The target is the ferredoxin-type protein NapF from Simiduia.

Target sequence: MSTLSRRQLIRGAKTQAAPSLPWTDQVKIVDACTRCGDCISACEESIIIKADGGFPRIDFNLGGCTGCEKCLDVCEAPIFGAANGSLWPTTIAINSQCLTHSGVYCQSCRDSCDRNAISFSRASIPSPQLDTDACNSCGACISVCPTEAIQWQQAE

Starting binder sequence: DLKEKYLKEFKEFIYKKFGIDVDENEQLKKVMDKMAERAAKKQGFLSEKFVKALEKIFEYYLKLNQ

All structures and binding effects described here are computed, not measured.

## Step 1: K42P and A53L

Binder K42, in a loop, hydrogen-bonds to the backbone of target S143, while A53, in helix 3, only grazes target S108, V144 and P146. Do K42P and A53L damage predicted binding?

They do, so the starting design remains the parent sequence, on which further edits are made. No reliable pose emerges; proline may strain the loop, or leucine may crowd the interface.

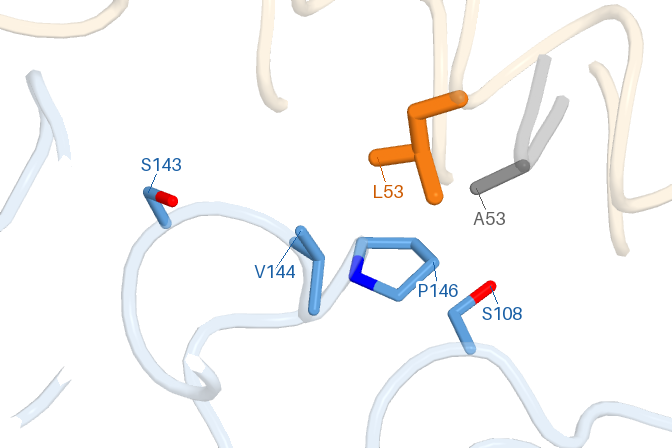
A53L beside target S108, S143, V144 and P146, with the old side chain gray, the new one orange and target residues blue. Only one of the repeated predictions is pictured each time, with dashes for its possible hydrogen bonds; the text counts only contacts that most of the models share.

## Step 2: K56R

Binder K56, in helix 3, forms a salt bridge with target D111. Is the K56R variant predicted to bind less well than the parent sequence?

No, about as well. Arginine makes the same bridge, suggesting that either positive side chain serves. The parent sequence keeps K56.

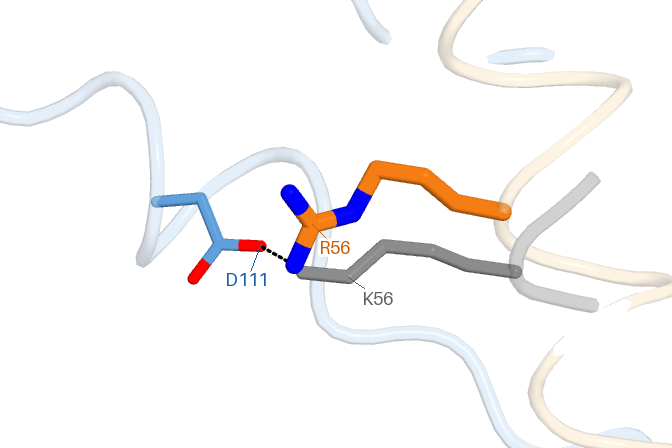
K56R beside target D111.

## Step 3: I57A and Y60F

In helix 3, binder I57 nestles against target L99, V104, C106 and P146, and Y60 rests on target Y105. How should I57A with Y60F affect complex formation?

It is predicted to be disfavoured, and the pair is dropped. No dependable pose shows why, though alanine probably leaves a hydrophobic patch underfilled.

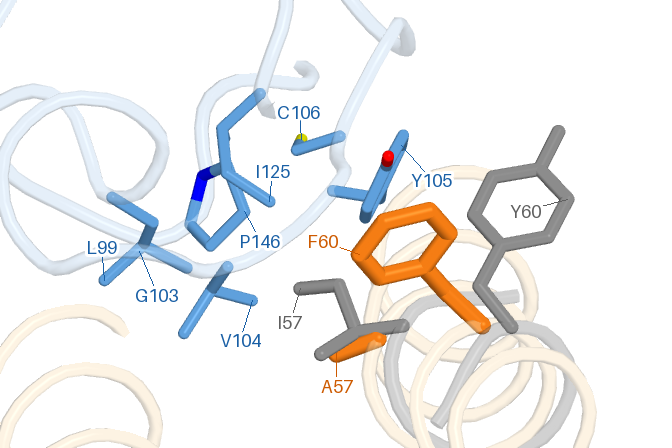
I57A and Y60F, laid onto the earlier pose, near target L99, V104, Y105, C106 and P146.

## Step 4: K42Q and I57S

K42Q replaces the loop lysine bonded to target S143, and I57S the isoleucine covering the patch around target V104. Could you judge whether they make a better or a worse binder?

A worse one, by prediction, and neither is kept. The pose is uncertain, but small, polar serine seems poorly suited to that nonpolar surface.

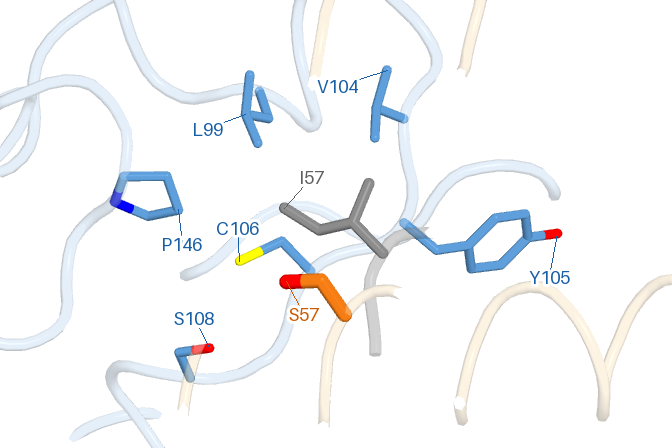
I57S near target L99, V104, C106 and P146.

## Step 5: K42E and F45L

In the binder's loop, K42 reaches target S143 and F45 leans on target L62. Would you expect the K42E, F45L variant to bind less or more avidly?

Less avidly, the computation suggests, so the parent sequence stands. With no trustworthy pose, charge reversal and loss of the aromatic ring both remain possible causes.

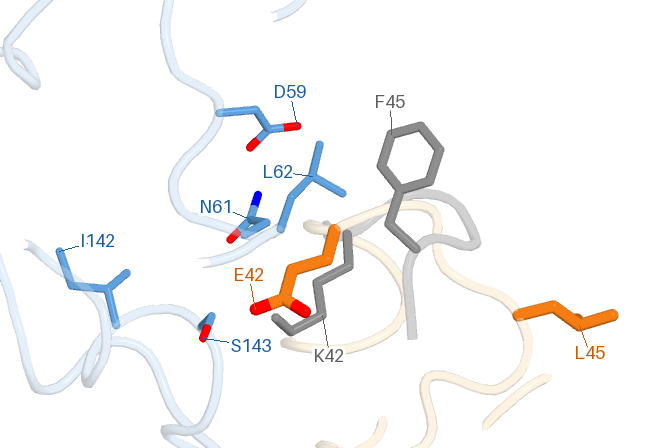
K42E and F45L, laid onto the earlier pose, near target D59, N61, L62 and S143.

## Step 6: F50R

Binder F50, in helix 3, lies against target P146. Does F50R damage predicted binding?

It doesn't; predicted binding improves, and R50 joins the parent sequence. Arginine hydrogen-bonds to target N61 and the backbones of I142 and C145, taking over from binder R38. It also lies along target S143 to P146 and forms a salt bridge with E148. The likely advantage is a long side chain that preserves packing while adding charge and hydrogen-bond donors.

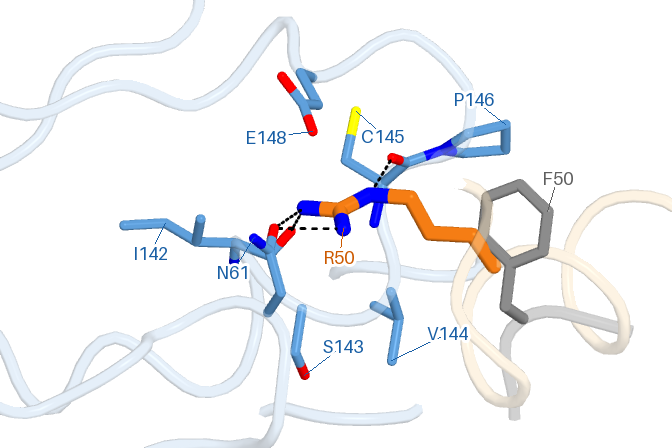
F50R among target N61, I142, C145, P146 and E148.

## Step 7: R38K and Y61N

Binder R38, in helix 2, now pairs with target E148, while binder Y61, in helix 3, hydrogen-bonds to the backbone of target Y105. Does the R38K, Y61N variant bind less well than the parent sequence?

No, it is predicted to bind far better, and both edits carry forward. K38 keeps the salt bridge and adds a hydrogen bond to target Q97. Binder N61 keeps the backbone bond and also presses against Y105. In the loop, G44 gains a backbone bond to target N61, and F45 settles on target P146 and E148. Smaller side chains may allow closer seating, though neither edit can be credited alone.

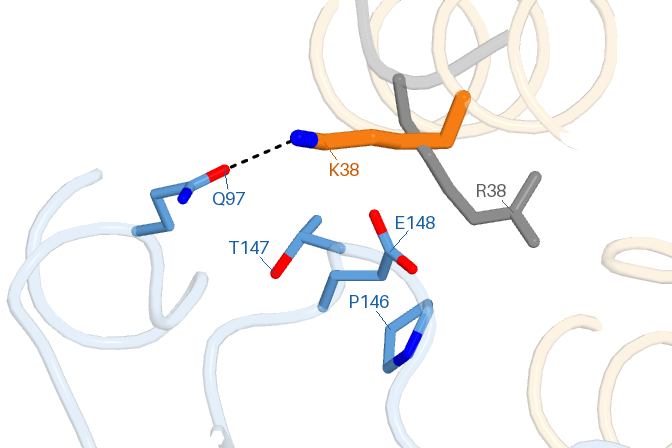
R38K beside target Q97, P146, T147 and E148.

## Step 8: K42H and K56R

Binder K42 now forms a salt bridge with target E148, and K56 has no lasting target contact. What will K42H with K56R do to complex formation?

It is predicted to be disfavoured, so neither stays. R56 bridges to target D111, but H42 offers E148 a hydrogen bond in place of a salt bridge, and binder K38 loses its bridge too. Weaker charge pairing at E148 is a plausible cause.

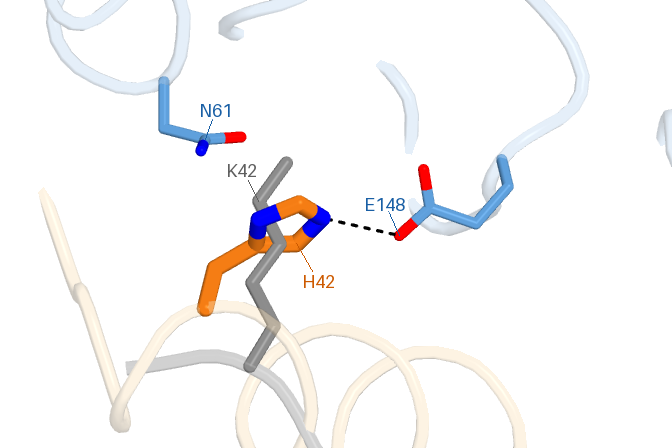
K42H beside target N61 and E148.

## Step 9: Q27P and K56R

Binder Q27, in helix 2, hydrogen-bonds to the backbone of target G103 and touches V104; binder K56 lacks a steady partner. Do Q27P and K56R make a better or a worse binder?

A far worse one, by prediction, and both are discarded. No reliable pose is found. Since K56R alone is neutral in step 2, suspicion falls on proline, which disrupts helices and cannot donate a hydrogen bond.

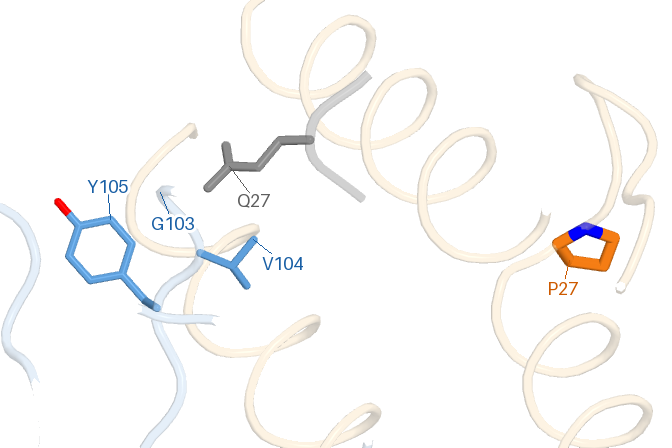
Q27P, laid onto the earlier pose, near target G103, V104 and Y105.

## Step 10: V31I and F45Y

Binder V31, in helix 2, touches target L99 and V104, while F45 rests on target P146 and E148. Does the V31I, F45Y variant bind less or more avidly?

Less avidly in the model, leaving the parent sequence unchanged. I31 loses target L99, and Y45 gains a hydrogen bond to the backbone of target P146 but leaves E148. Extra bulk at either position may disturb a close fit.

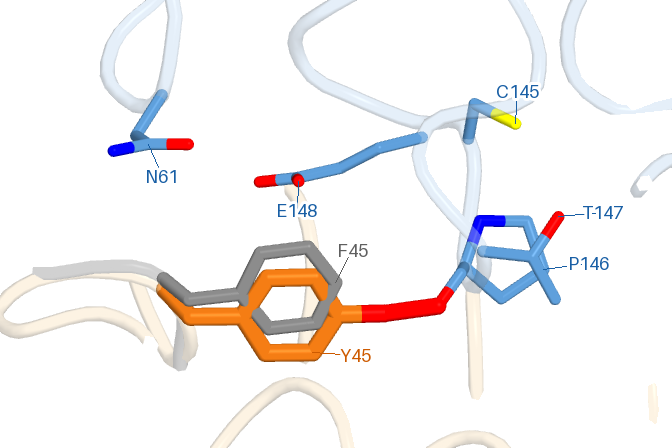
F45Y near target N61, P146 and E148.

## Step 11: G44S and F45L

The backbone of binder G44 bonds to target N61, and neighbouring F45 covers target P146 and E148. Do G44S and F45L damage binding?

They do; predicted binding suffers greatly, and the pair is rejected. Neither new residue holds a steady target contact. The loop may need glycine's flexibility, phenylalanine's broad ring, or both.

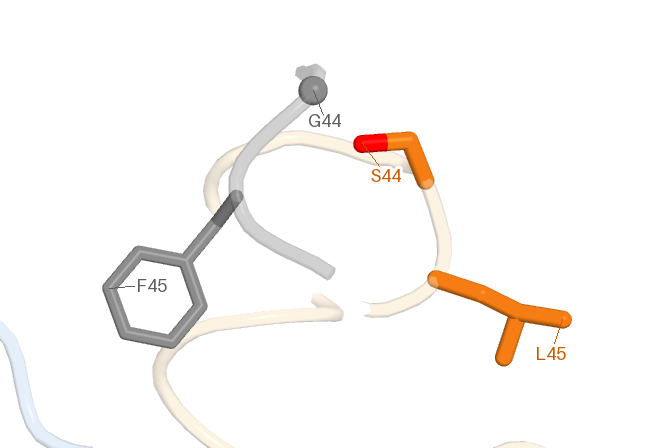
G44S and F45L, with the old binder laid onto the new pose and no target residue close enough to draw.

## Step 12: G44L

G44L alone replaces the loop glycine bonded to target N61. Is this variant expected to bind less well than the parent sequence?

Yes, less well, so G44 stays. Leucine only skims target P146, T147 and E148, and binder K38 and K42 lose their salt bridges. Glycine probably permits a loop shape that positions those lysines.

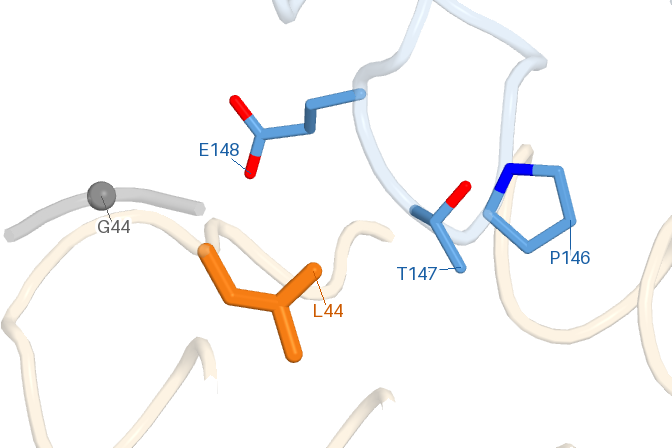
G44L near target P146, T147 and E148, with the old binder laid onto the new pose.

## Step 13: R50A and A53S

Binder R50 hydrogen-bonds to target N61, I142 and C145, and A53 touches target V144. What do you predict for complex formation with R50A and A53S?

It is predicted to be strongly disfavoured, and neither edit is kept. S53 gains hydrogen bonds to target S108 and the V144 backbone, but A50 scarcely reaches target S143. Losing arginine's network probably outweighs those gains, although serine may share the blame.

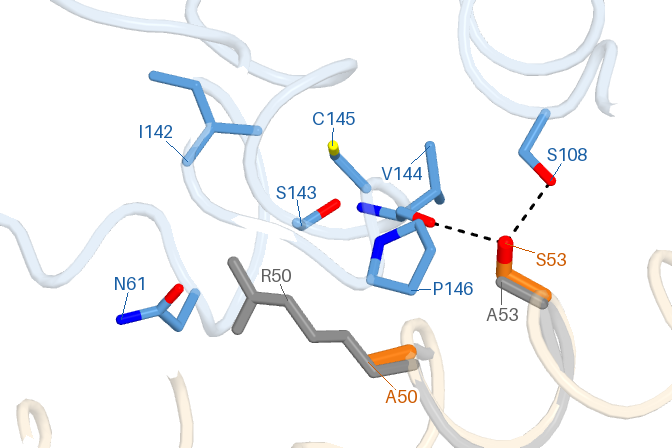
R50A and A53S near target N61, S108, I142, V144 and C145.

## Step 14: Q43E and I57G

Binder Q43, in the loop, brushes target N61, while I57 sits against target C106 and P146. Could you say whether Q43E and I57G give a better or a worse binder?

A far worse one is predicted, so the parent sequence holds. No convincing pose explains it, but glycine removes the hydrophobic side chain and may loosen helix 3.

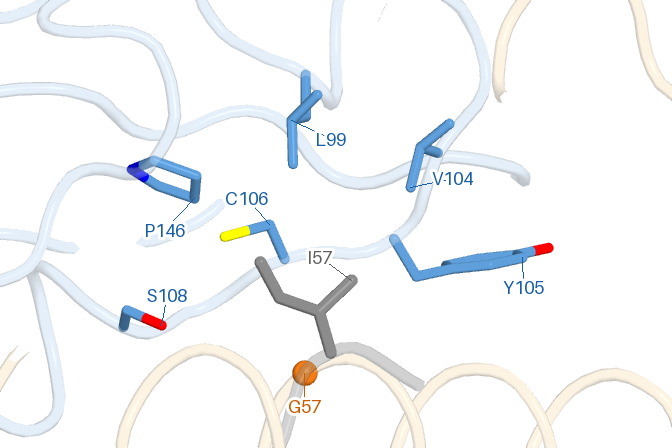
I57G near target L99, V104, C106 and P146.

## Step 15: A53V and N65Q

In helix 3, binder A53 contacts target V144, while N65 has no steady target partner. Should the A53V, N65Q variant bind less or more avidly than the parent sequence?

More avidly, by prediction, and both edits carry forward. V53 fits against target S108, V144 and P146, whereas Q65 makes no lasting contact. Valine plausibly fills spare room, though it is never tested alone.

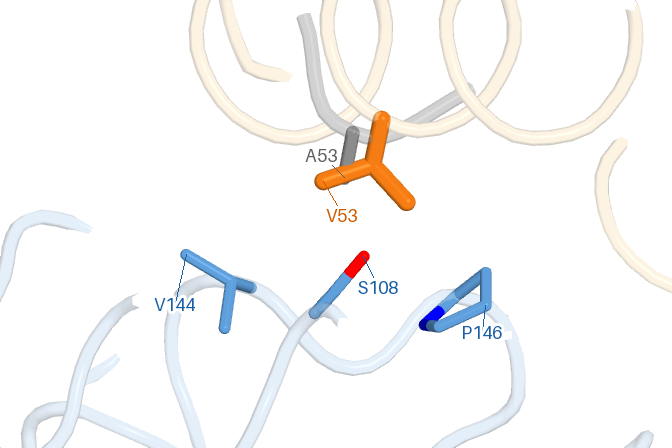
A53V beside target S108, V144 and P146.

## Step 16: K34A and K42H

Binder K34, in helix 2, hydrogen-bonds to target S102 and touches T147; binder K42 pairs with target E148. Do K34A and K42H damage binding?

They do; modelled binding suffers, and both lysines stay. A34 touches target L99 instead, and H42 hydrogen-bonds to target N61 and E148. The salt bridges from binder positions 38 and 42 vanish again, which may explain the decline.

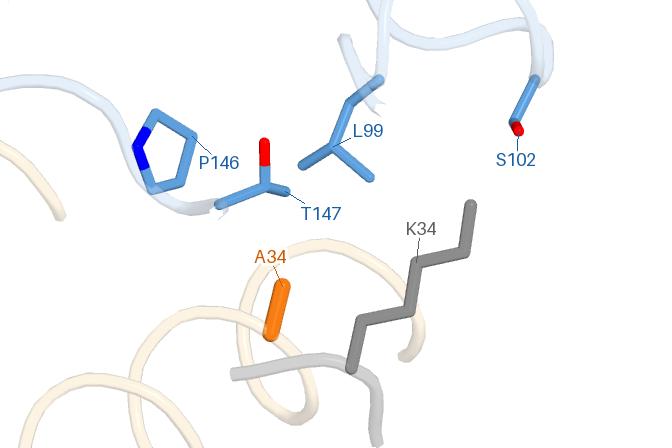
K34A near target L99, S102, P146 and T147.

## Step 17: K42H

K42H alone replaces the loop lysine paired with target E148. Is this variant predicted to bind less well than the parent sequence?

Yes, far less well, and it is set aside. H42 hydrogen-bonds to E148, but binder K38 loses both target Q97 and E148. Mostly uncharged, histidine appears a poor substitute for lysine. The contacts do not explain why the paired K42H variants suffer less.

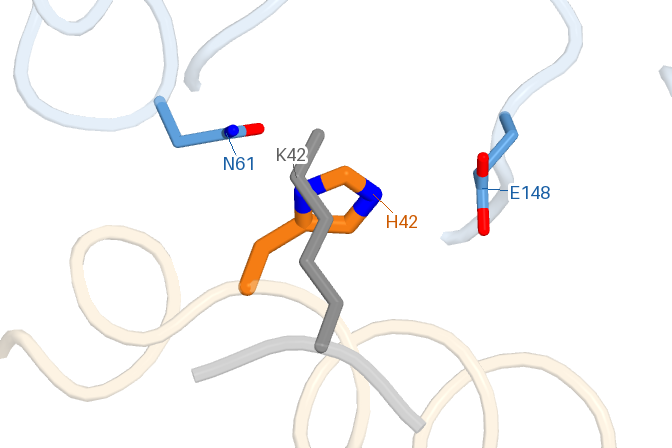
K42H beside target N61 and E148.

## Step 18: G44L and Y60D

Binder G44 now only brushes target N61, and Y60 has no persistent target contact. How will G44L with Y60D affect complex formation?

It is predicted to be heavily disfavoured, and both are dropped. L44 touches target N61 and D60 meets target Y105, but binder K38 loses its salt bridge and F45 leaves target P146. As in step 12, a distorted loop may be responsible; aspartate could add its own cost.

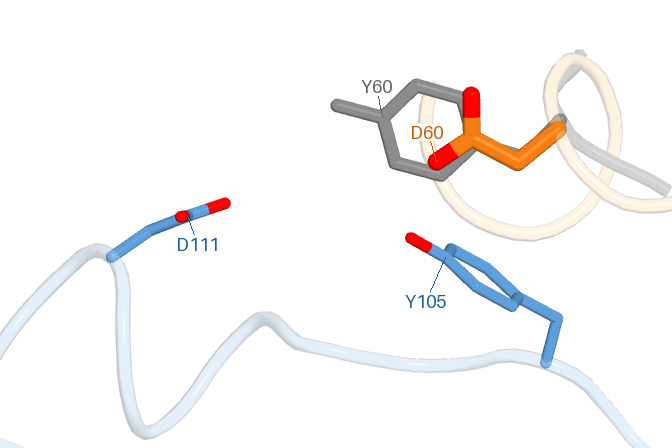
Y60D near target Y105 and D111.

## Step 19: Q27P

Binder Q27 still bonds to the backbone of target G103 and rests on V104. Does Q27P alone make a better or a worse binder?

A far worse one in the computation, so Q27 stays. Proline holds no steady contact, the pose shifts, and binder V31 loses target L99 and V104. Glutamine likely helps anchor helix 2, which proline may also distort.

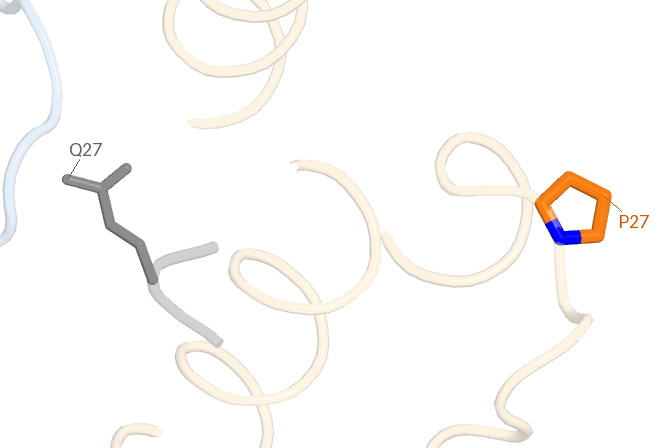
Q27P, with the old binder laid onto the new pose and no target residue near enough to draw.

## What the predictions favour

The best design comes from step 15. It carries R38K, F50R, A53V, Y61N and N65Q, and is predicted to bind far better than the start.

Final binder sequence: DLKEKYLKEFKEFIYKKFGIDVDENEQLKKVMDKMAEKAAKKQGFLSEKRVKVLEKIFEYNLKLQQ

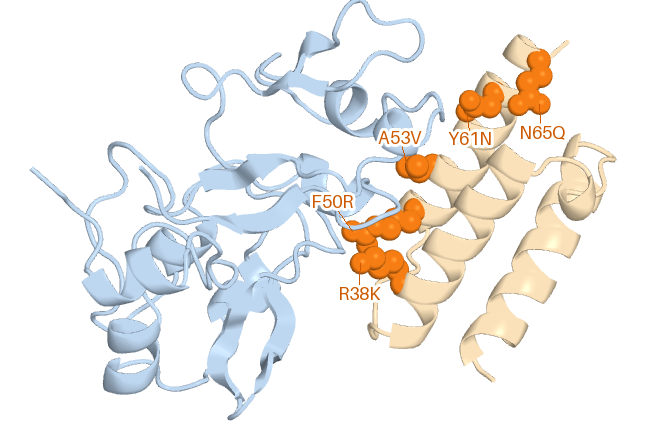
The final complex, with the target pale blue, the binder pale orange and side chains that differ from the start as orange spheres.

The predictions favour arginine at binder position 50, donating hydrogen bonds to target N61 and the I142 and C145 backbones, with lysines at binder positions 38 and 42 pairing with target E148. They also favour hydrophobic cover: binder V31 on target L99 and V104, and binder M35, F45, V53 and I57 around target P146. Polar binder residues Q27, K34 and N61 add hydrogen bonds to target G103, S102 and Y105, respectively, while binder G44 probably lets the loop adopt its shape.

The edits most clearly disfavoured, each tested alone, are Q27P, K42H and G44L. Paired edits also argue against shrinking binder R50 or I57 and against replacing F45. New hydrogen bonds do not ensure better predicted binding when salt bridges or close packing are lost along the way.